Designing an antibody Fv against a C-X-C motif chemokine

This site on a C-X-C motif chemokine poses a problem of mixed chemistry. A polar loop lies beside a helix bearing hydrophobic side chains, with acidic and basic residues close together. A binder has to cover the nonpolar surface while compensating the polar groups for the water they lose.

Target sequence: MLLLLLLAIHRQATGTIVASELRCQCLNTVQRIDFQDIQSLKVTPPGPHCQQTEVIATLKNGQDVCLNPEAPLVQRIIQKILKT

Starting Fv: VH: DVQLQESGPSLVKPSQTLSLTCSVTGDSIATGIWSWIRKFPGNRLEYMGYVDFFGYAYYNPSLKSRISITRDTSKNQYYLDLNSVTTEDTATYYCANLNYGYWGQGTLVTVSA VL: DIVLTQSPATLSVTPGNSVSLSCRASQSVYTSLHWYQQKSHESPRLLIKAASTLMSGIPSRFSGSGSGTDFTLSINSVETEDFGMYFCQQDKKEPVTFGGGTKLEIK

Modelled complex:
Amino acid sequence: MLLLLLLAIHRQATGTIVASELRCQCLNTVQRIDFQDIQSLKVTPPGPHCQQTEVIATLKNGQDVCLNPEAPLVQRIIQKILKT
Amino acid sequence: DVQLQESGPSLVKPSQTLSLTCSVTGDSIATGIWSWIRKFPGNRLEYMGYVDFFGYAYYNPSLKSRISITRDTSKNQYYLDLNSVTTEDTATYYCANLNYGYWGQGTLVTVSA
Amino acid sequence: DIVLTQSPATLSVTPGNSVSLSCRASQSVYTSLHWYQQKSHESPRLLIKAASTLMSGIPSRFSGSGSGTDFTLSINSVETEDFGMYFCQQDKKEPVTFGGGTKLEIK
Repeated sequence: MLLLLLLAIHRQATGTIVASELRCQCLNTVQRIDFQDIQSLKVTPPGPHCQQTEVIATLKNGQDVCLNPEAPLVQRIIQKILKT
Repeated sequence: DVQLQESGPSLVKPSQTLSLTCSVTGDSIATGIWSWIRKFPGNRLEYMGYVDFFGYAYYNPSLKSRISITRDTSKNQYYLDLNSVTTEDTATYYCANLNYGYWGQGTLVTVSA
Repeated sequence: DIVLTQSPATLSVTPGNSVSLSCRASQSVYTSLHWYQQKSHESPRLLIKAASTLMSGIPSRFSGSGSGTDFTLSINSVETEDFGMYFCQQDKKEPVTFGGGTKLEIK
């Protein structure tokens, strides 16, 4: 009785976690971008929609570009913007 | 009208340090990513690394601790130092900003005794 | 490192005809693949950025297509100034790598 109840609870929690990765906005990322091209930056931490950190730059020309959050240059850009 | 120009010695002896300068006109290097690329005999291109707009460098792991890339924004120049060269480092060296497709004319550096 | 394999190594063409040059990546680079032309004793010239974006000042007879691992540079109605070397380059993953090149020559 108790073991079957515990297994059912574990299945529900596991299913919920897996479903959270279906809505990532960034399908592709770039490693490099010139700082002078960036108008704004949005950093979205992992959450229900995506288990990956997403970094989206809005360029001065109005286009959005996804940046690789693991790229060393991108990490430096994030640190500079967050420290201002 | 952005121009890049490599300068430095055309002949370097084995075990010495190869040092090159890239002079940039028409744009400031302070806001960009500035690269060194070399082309070996036989047309093989190798990306060497860059210096970024924070002044930090990235180096191709194939060059490990032999390479240093630095800049001087007051002179609008950036530099390549390649230590302990061998004849296998004979190549045409280019400075470039790959984001905009800016390349210098290239400078041939021969490593020989 | 991501290996870029260009084929053919040499392509002979009569001016006026159209050609296609291939670049294949050893793993997906999505659209982070760029095309260059290099003529003898000149620096590389960026033709196509991000697989398909024609750079300003490049003739419209040049076009790029593909994504992932299989990419094509097309030249419609080759002109005499188009002969030379063509390279692909990826920047999806460090280090940046280049293909071995395709030589376009007059038939």

The prefixes H: and L: mark the binder's heavy and light chains, and unprefixed residues belong to the target. Numbering is sequential along each chain. All structures and outcomes here are computed, not measured. Each variant is built on and compared with the best design so far, called the reference.

1. H:Asp52Trp/H:Tyr100Leu replaces an aspartate that touches Leu73 and pairs with Arg76, and a tyrosine that hydrogen-bonds to Asp34, Gln36 and Asp37. With these edits, predicted affinity falls sharply. No reliable pose emerges, but losing polar partners on two fronts is a plausible cause.

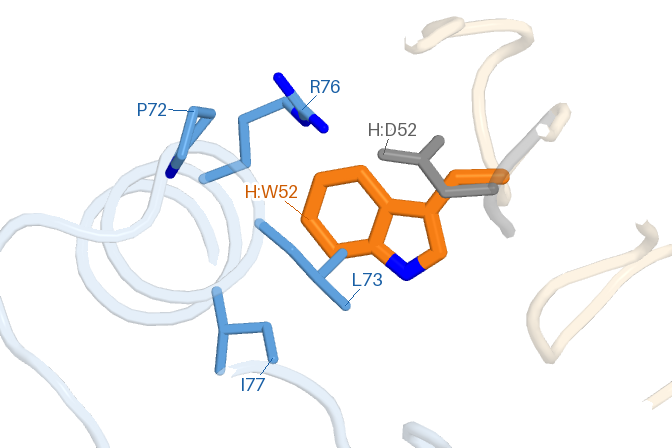
H:Asp52Trp is overlaid on the reference pose near Leu73 and Arg76, with the old side chain gray, the new one orange and target residues blue. Only one of the repeated predictions is pictured each time, with dashes for its possible hydrogen bonds; the text counts only contacts that most of the models share.

2. H:Phe54Pro/L:Glu94Tyr changes a ring lying against Arg76, Ile77 and Lys80, and a glutamate salt-bridged to Arg32. This variant is predicted to bind far worse. Its placement is uncertain, and either lost helix packing or the lost charge pair could be responsible.

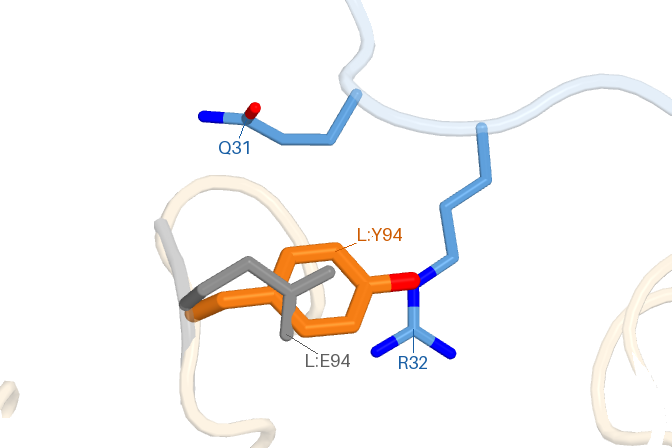
L:Glu94Tyr is overlaid on the reference pose beside Gln31 and Arg32.

3. H:Ile33Met alters a CDR-H1 residue that rests against Arg32 and Leu73. The edit is neutral for predicted binding and is not kept. Methionine retains both contacts and adds a backbone hydrogen bond to Asp34, so it appears to do much the same job.

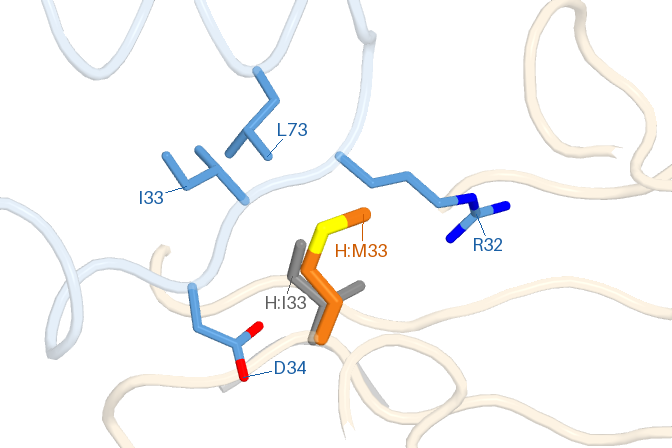
H:Ile33Met is shown with Arg32, Asp34 and Leu73.

4. H:Tyr56Gly removes a CDR-H2 ring that leans on Arg76. Through this edit, predicted affinity rises, and the variant becomes the reference. Glycine only grazes Arg76, while H:Phe54 gains contact with Phe35 and H:Thr31 loses its bond to Gln36. The contacts do not readily explain the gain; glycine may let the loop settle differently.

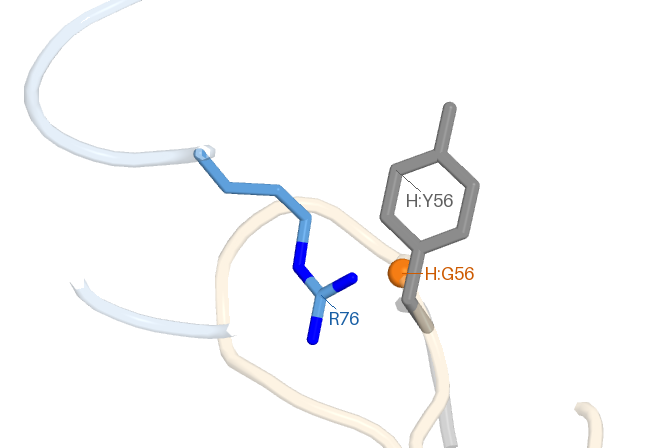
H:Tyr56Gly is shown beside Arg76.

5. L:Tyr30Asn/L:Val96Ile changes a CDR-L1 ring covering Asn28 and a CDR-L3 valine at the fringe of Arg32. The variant is expected to bind much more weakly. It has no dependable pose, so lost cover over Asn28 and crowding near Arg32 both remain conjectures.

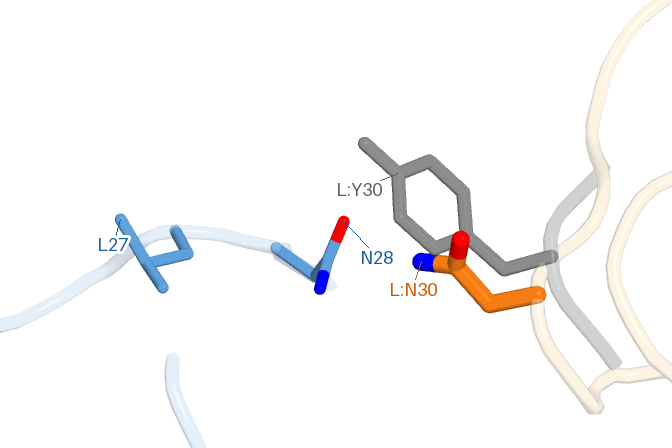
L:Tyr30Asn is shown with Leu27 and Asn28.

6. H:Gly56Pro/H:Ala57Asn alters two CDR-H2 residues that scarcely reach Arg76. The pair is strongly unfavorable for predicted binding. No clear pose results. With so little direct contact to lose, a change in loop shape, perhaps from rigid proline, is a reasonable guess.

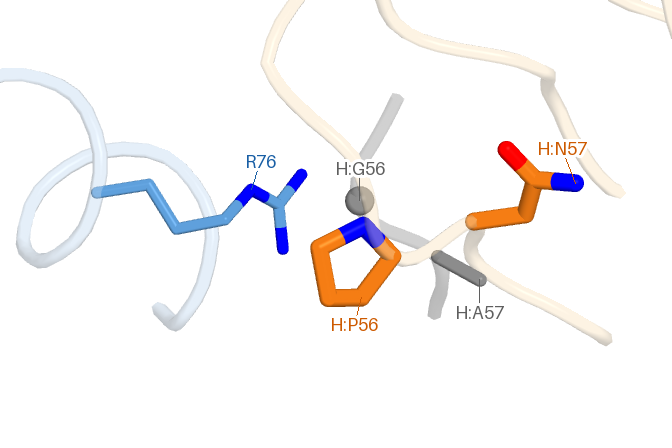
H:Gly56Pro/H:Ala57Asn is shown near Arg76.

7. H:Gly56Asp/L:Glu94Asn replaces the same glycine near Arg76 and the glutamate paired with Arg32. Modelled affinity drops steeply, and the binder cannot be placed reliably. Both variants lacking L:Glu94 fare badly, suggesting that its salt bridge matters, although neither isolates it.

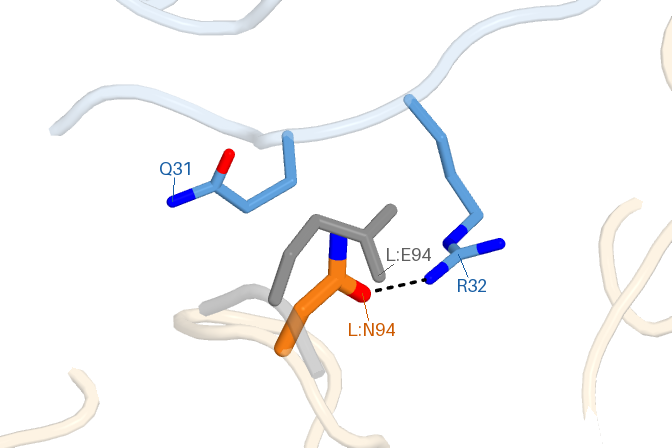
L:Glu94Asn is shown with Gln31 and Arg32.

8. H:Tyr50Ala truncates a CDR-H2 residue that lies against Arg32 and hydrogen-bonds to Arg76. This variant binds far worse in the prediction, with no settled pose. The tyrosine probably ties the target's loop to its helix, across a gap that alanine cannot span.

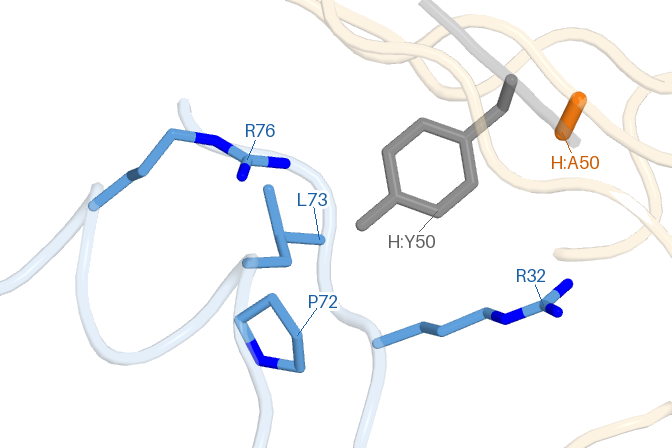
H:Tyr50Ala is shown with Arg32, Leu73 and Arg76.

9. H:Tyr50His/H:Tyr58Phe changes that same bridging tyrosine and another that brushes Pro72. The combination is unfavorable for computed binding. Histidine hardly reaches Arg32 and lacks the Arg76 bond, while phenylalanine makes no lasting contact. A smaller ring seems only a partial substitute for H:Tyr50, though the second edit may contribute.

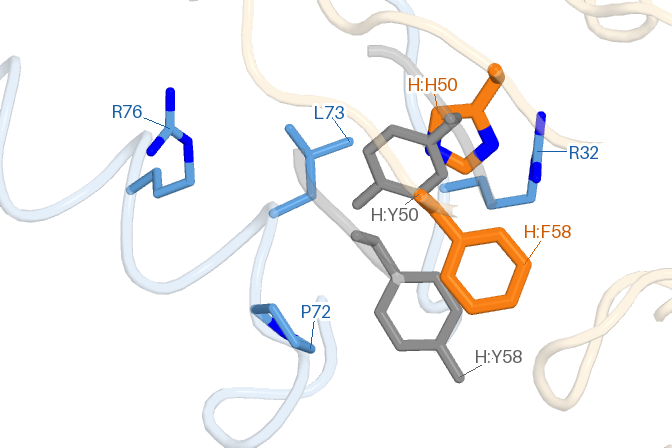
H:Tyr50His/H:Tyr58Phe is shown with Arg32, Pro72 and Arg76.

10. H:Thr31Ile/L:Tyr30Phe replaces a threonine now only skimming Gln36 and the ring over Asn28. Predicted affinity holds steady, and the reference stays. Isoleucine packs against Gln36 and phenylalanine still covers Asn28, suggesting that the tyrosine hydroxyl is dispensable.

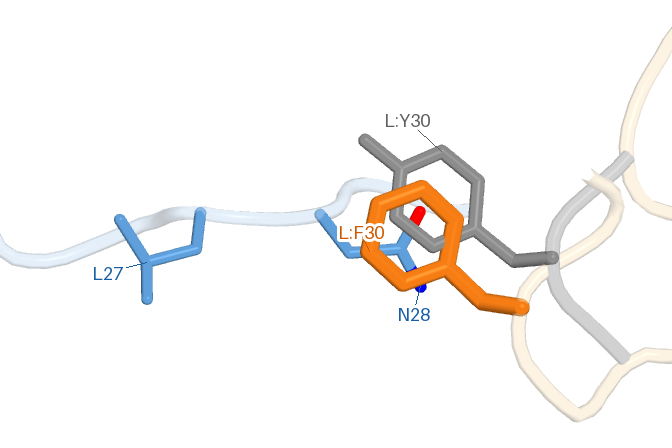
L:Tyr30Phe is shown with Leu27 and Asn28.

11. L:Tyr30Gln/L:Lys92Leu changes the ring over Asn28 and a CDR-L3 lysine that hydrogen-bonds to Asn28, the Thr29 backbone and, through its own backbone, Gln31. The variant is predicted to bind worse. Glutamine still contacts Asn28, but leucine makes none of those three bonds, which likely contributes to the decline.

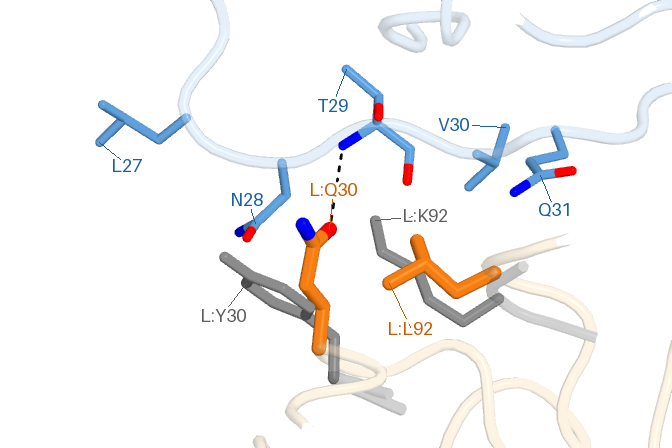
L:Tyr30Gln/L:Lys92Leu is shown with Asn28, Thr29 and Gln31.

12. H:Ile33Val/L:Ser32Asn shortens an isoleucine touching Leu73 and replaces a CDR-L1 serine with no consistent target contact. The pair is strongly favorable for predicted binding and gives the new reference. Asparagine hydrogen-bonds to Asn28 and the Thr29 backbone. The valine backbone bonds to Asp34, and H:Thr31 gains a backbone bond with Phe35. The amide's longer reach and a closer fit of CDR-H1 may both help.

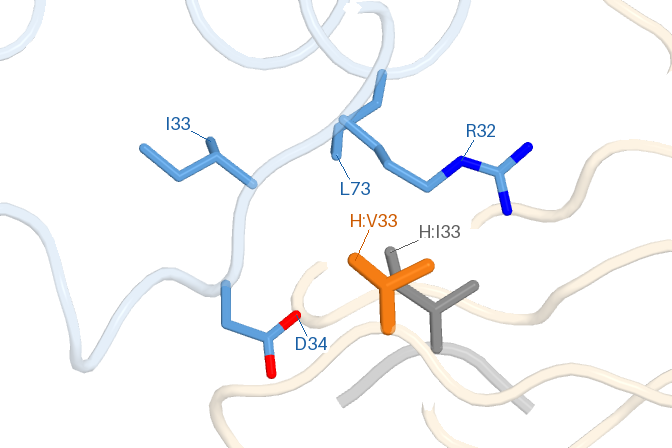
H:Ile33Val is shown with Arg32, Asp34 and Leu73.

13. L:Asn32Leu swaps the amide bonded to Asn28 and Thr29 for a hydrocarbon of similar size. With this edit, expected affinity falls. Leucine rests on Val30 but forms neither bond, and L:Lys92 also loses its bond to Asn28. Hydrogen bonding here appears to be worth more than filling space.

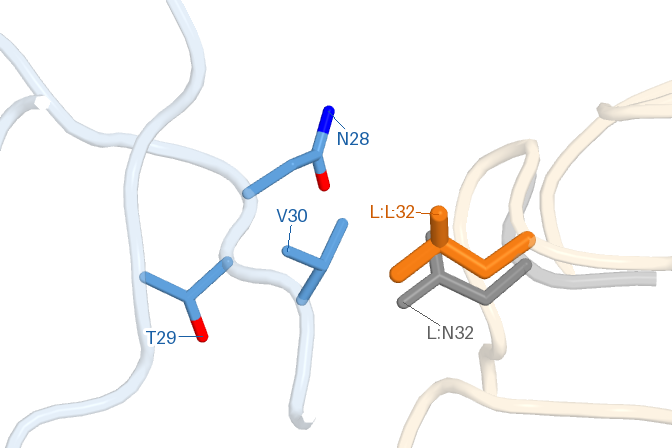
L:Asn32Leu is shown with Asn28, Thr29 and Val30.

14. H:Phe54Arg replaces the ring now lying across Leu73, Arg76, Ile77 and Lys80. This variant is computed to bind far worse and has no trustworthy pose. Arginine probably sacrifices nonpolar packing while bringing positive charge up against two basic residues.

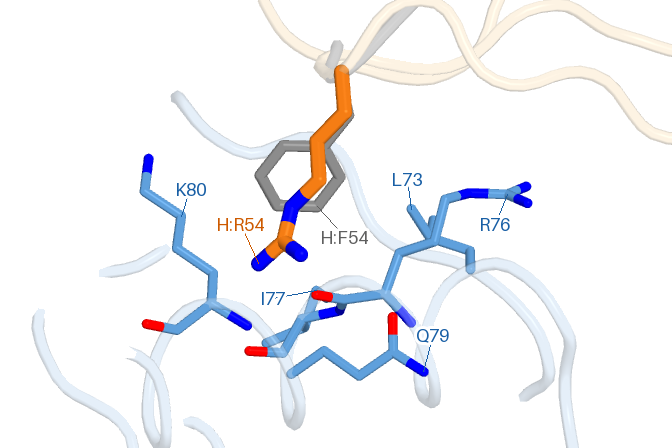
H:Phe54Arg is overlaid on the reference pose near Leu73, Arg76, Ile77 and Lys80.

15. H:Gly32Lys/H:Tyr100Arg changes a glycine at the edge of Asp34 and the CDR-H3 tyrosine that touches Asp34 and bonds to Gln36 and Asp37. The edits are favorable for predicted binding, and both are carried forward. Lysine lies against Asp34 and hydrogen-bonds to Gln36, while arginine forms salt bridges with both aspartates. Charge complementarity is the likely reason, though the credit cannot be divided.

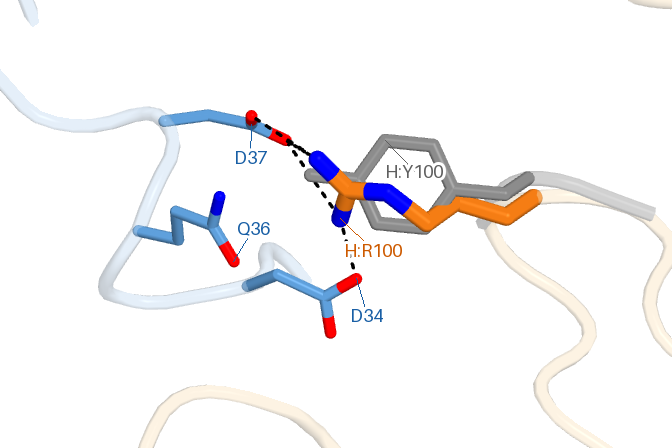
H:Tyr100Arg is shown with Asp34, Gln36 and Asp37.

16. H:Arg100Lys/L:Asn32Met exchanges the arginine paired with Asp34 and Asp37, and the amide bonded to Asn28 and Thr29. Through these edits, modelled affinity declines. Lysine keeps both salt bridges, whereas methionine trades the hydrogen bonds for contact with Val30. The resemblance to L:Asn32Leu points to the light-chain edit as the likelier cause.

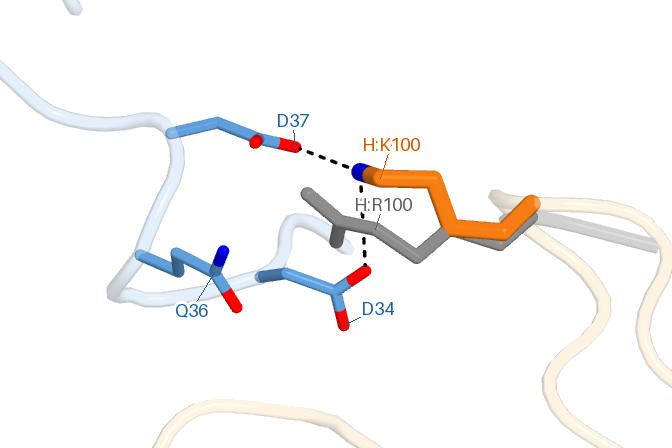
H:Arg100Lys is shown with Asp34, Gln36 and Asp37.

17. H:Phe54Tyr/L:Asn32Asp adds a hydroxyl to the ring on Arg76, Ile77 and Lys80, and turns the amide bonded to Asn28 and Thr29 into a carboxylate. The variant is predicted to bind far worse. Tyrosine keeps the helix contacts, and aspartate keeps the Asn28 bond but loses the one to the Thr29 backbone. That small change does not fully explain so large a drop; burying the hydroxyl or the charge may be costly.

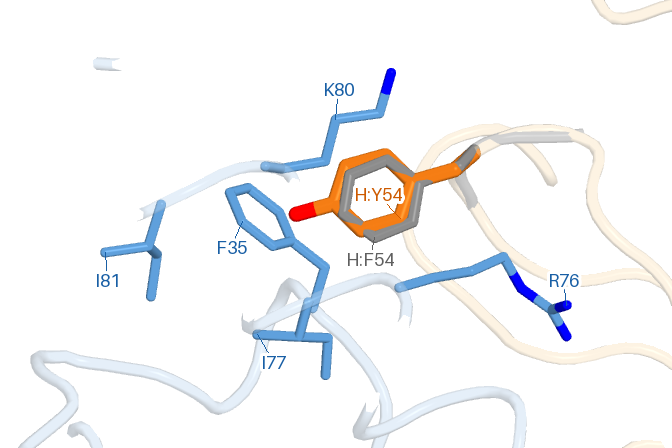
H:Phe54Tyr is shown with Phe35, Arg76, Ile77 and Lys80.

The best design overall is variant 15, which carries H:Gly32Lys/H:Ile33Val/H:Tyr56Gly/H:Tyr100Arg/L:Ser32Asn. It is predicted to bind far better than the starting Fv, and its interface is modelled with confidence.

Final Fv: VH: DVQLQESGPSLVKPSQTLSLTCSVTGDSIATKVWSWIRKFPGNRLEYMGYVDFFGGAYYNPSLKSRISITRDTSKNQYYLDLNSVTTEDTATYYCANLNRGYWGQGTLVTVSA VL: DIVLTQSPATLSVTPGNSVSLSCRASQSVYTNLHWYQQKSHESPRLLIKAASTLMSGIPSRFSGSGSGTDFTLSINSVETEDFGMYFCQQDKKEPVTFGGGTKLEIK

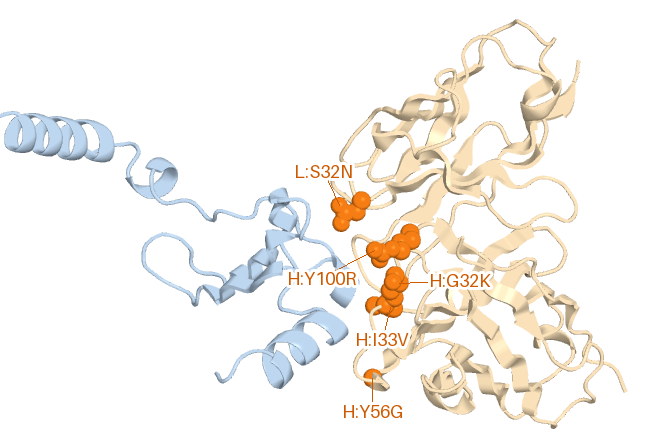
The final complex is shown with the target pale blue, the binder pale orange and side chains that differ from the start as orange spheres.

The predictions favor a binder that answers each part of this site with its own chemistry. On the helix, that means nonpolar rings at H:Phe53 and H:Phe54, with H:Asp52 opposite Arg76. Around Arg32, it means the full reach of H:Tyr50 and, probably, the negative charge of L:Glu94. Near Asp34 and Asp37 they favor the basic pair H:Lys32 and H:Arg100. Along Asn28 and Thr29 they favor hydrogen bonds from L:Asn32 and L:Lys92, beside a ring such as L:Tyr30. Small residues also have a place, as H:Gly56 and possibly H:Val33 suggest.

The predictions argue against shrinking H:Tyr50, putting positive charge in place of H:Phe54, or making L:Asn32 hydrophobic. Proline in CDR-H2 and removal of the acidic partners of Arg32 and Arg76 also look risky, though that evidence comes only from paired edits.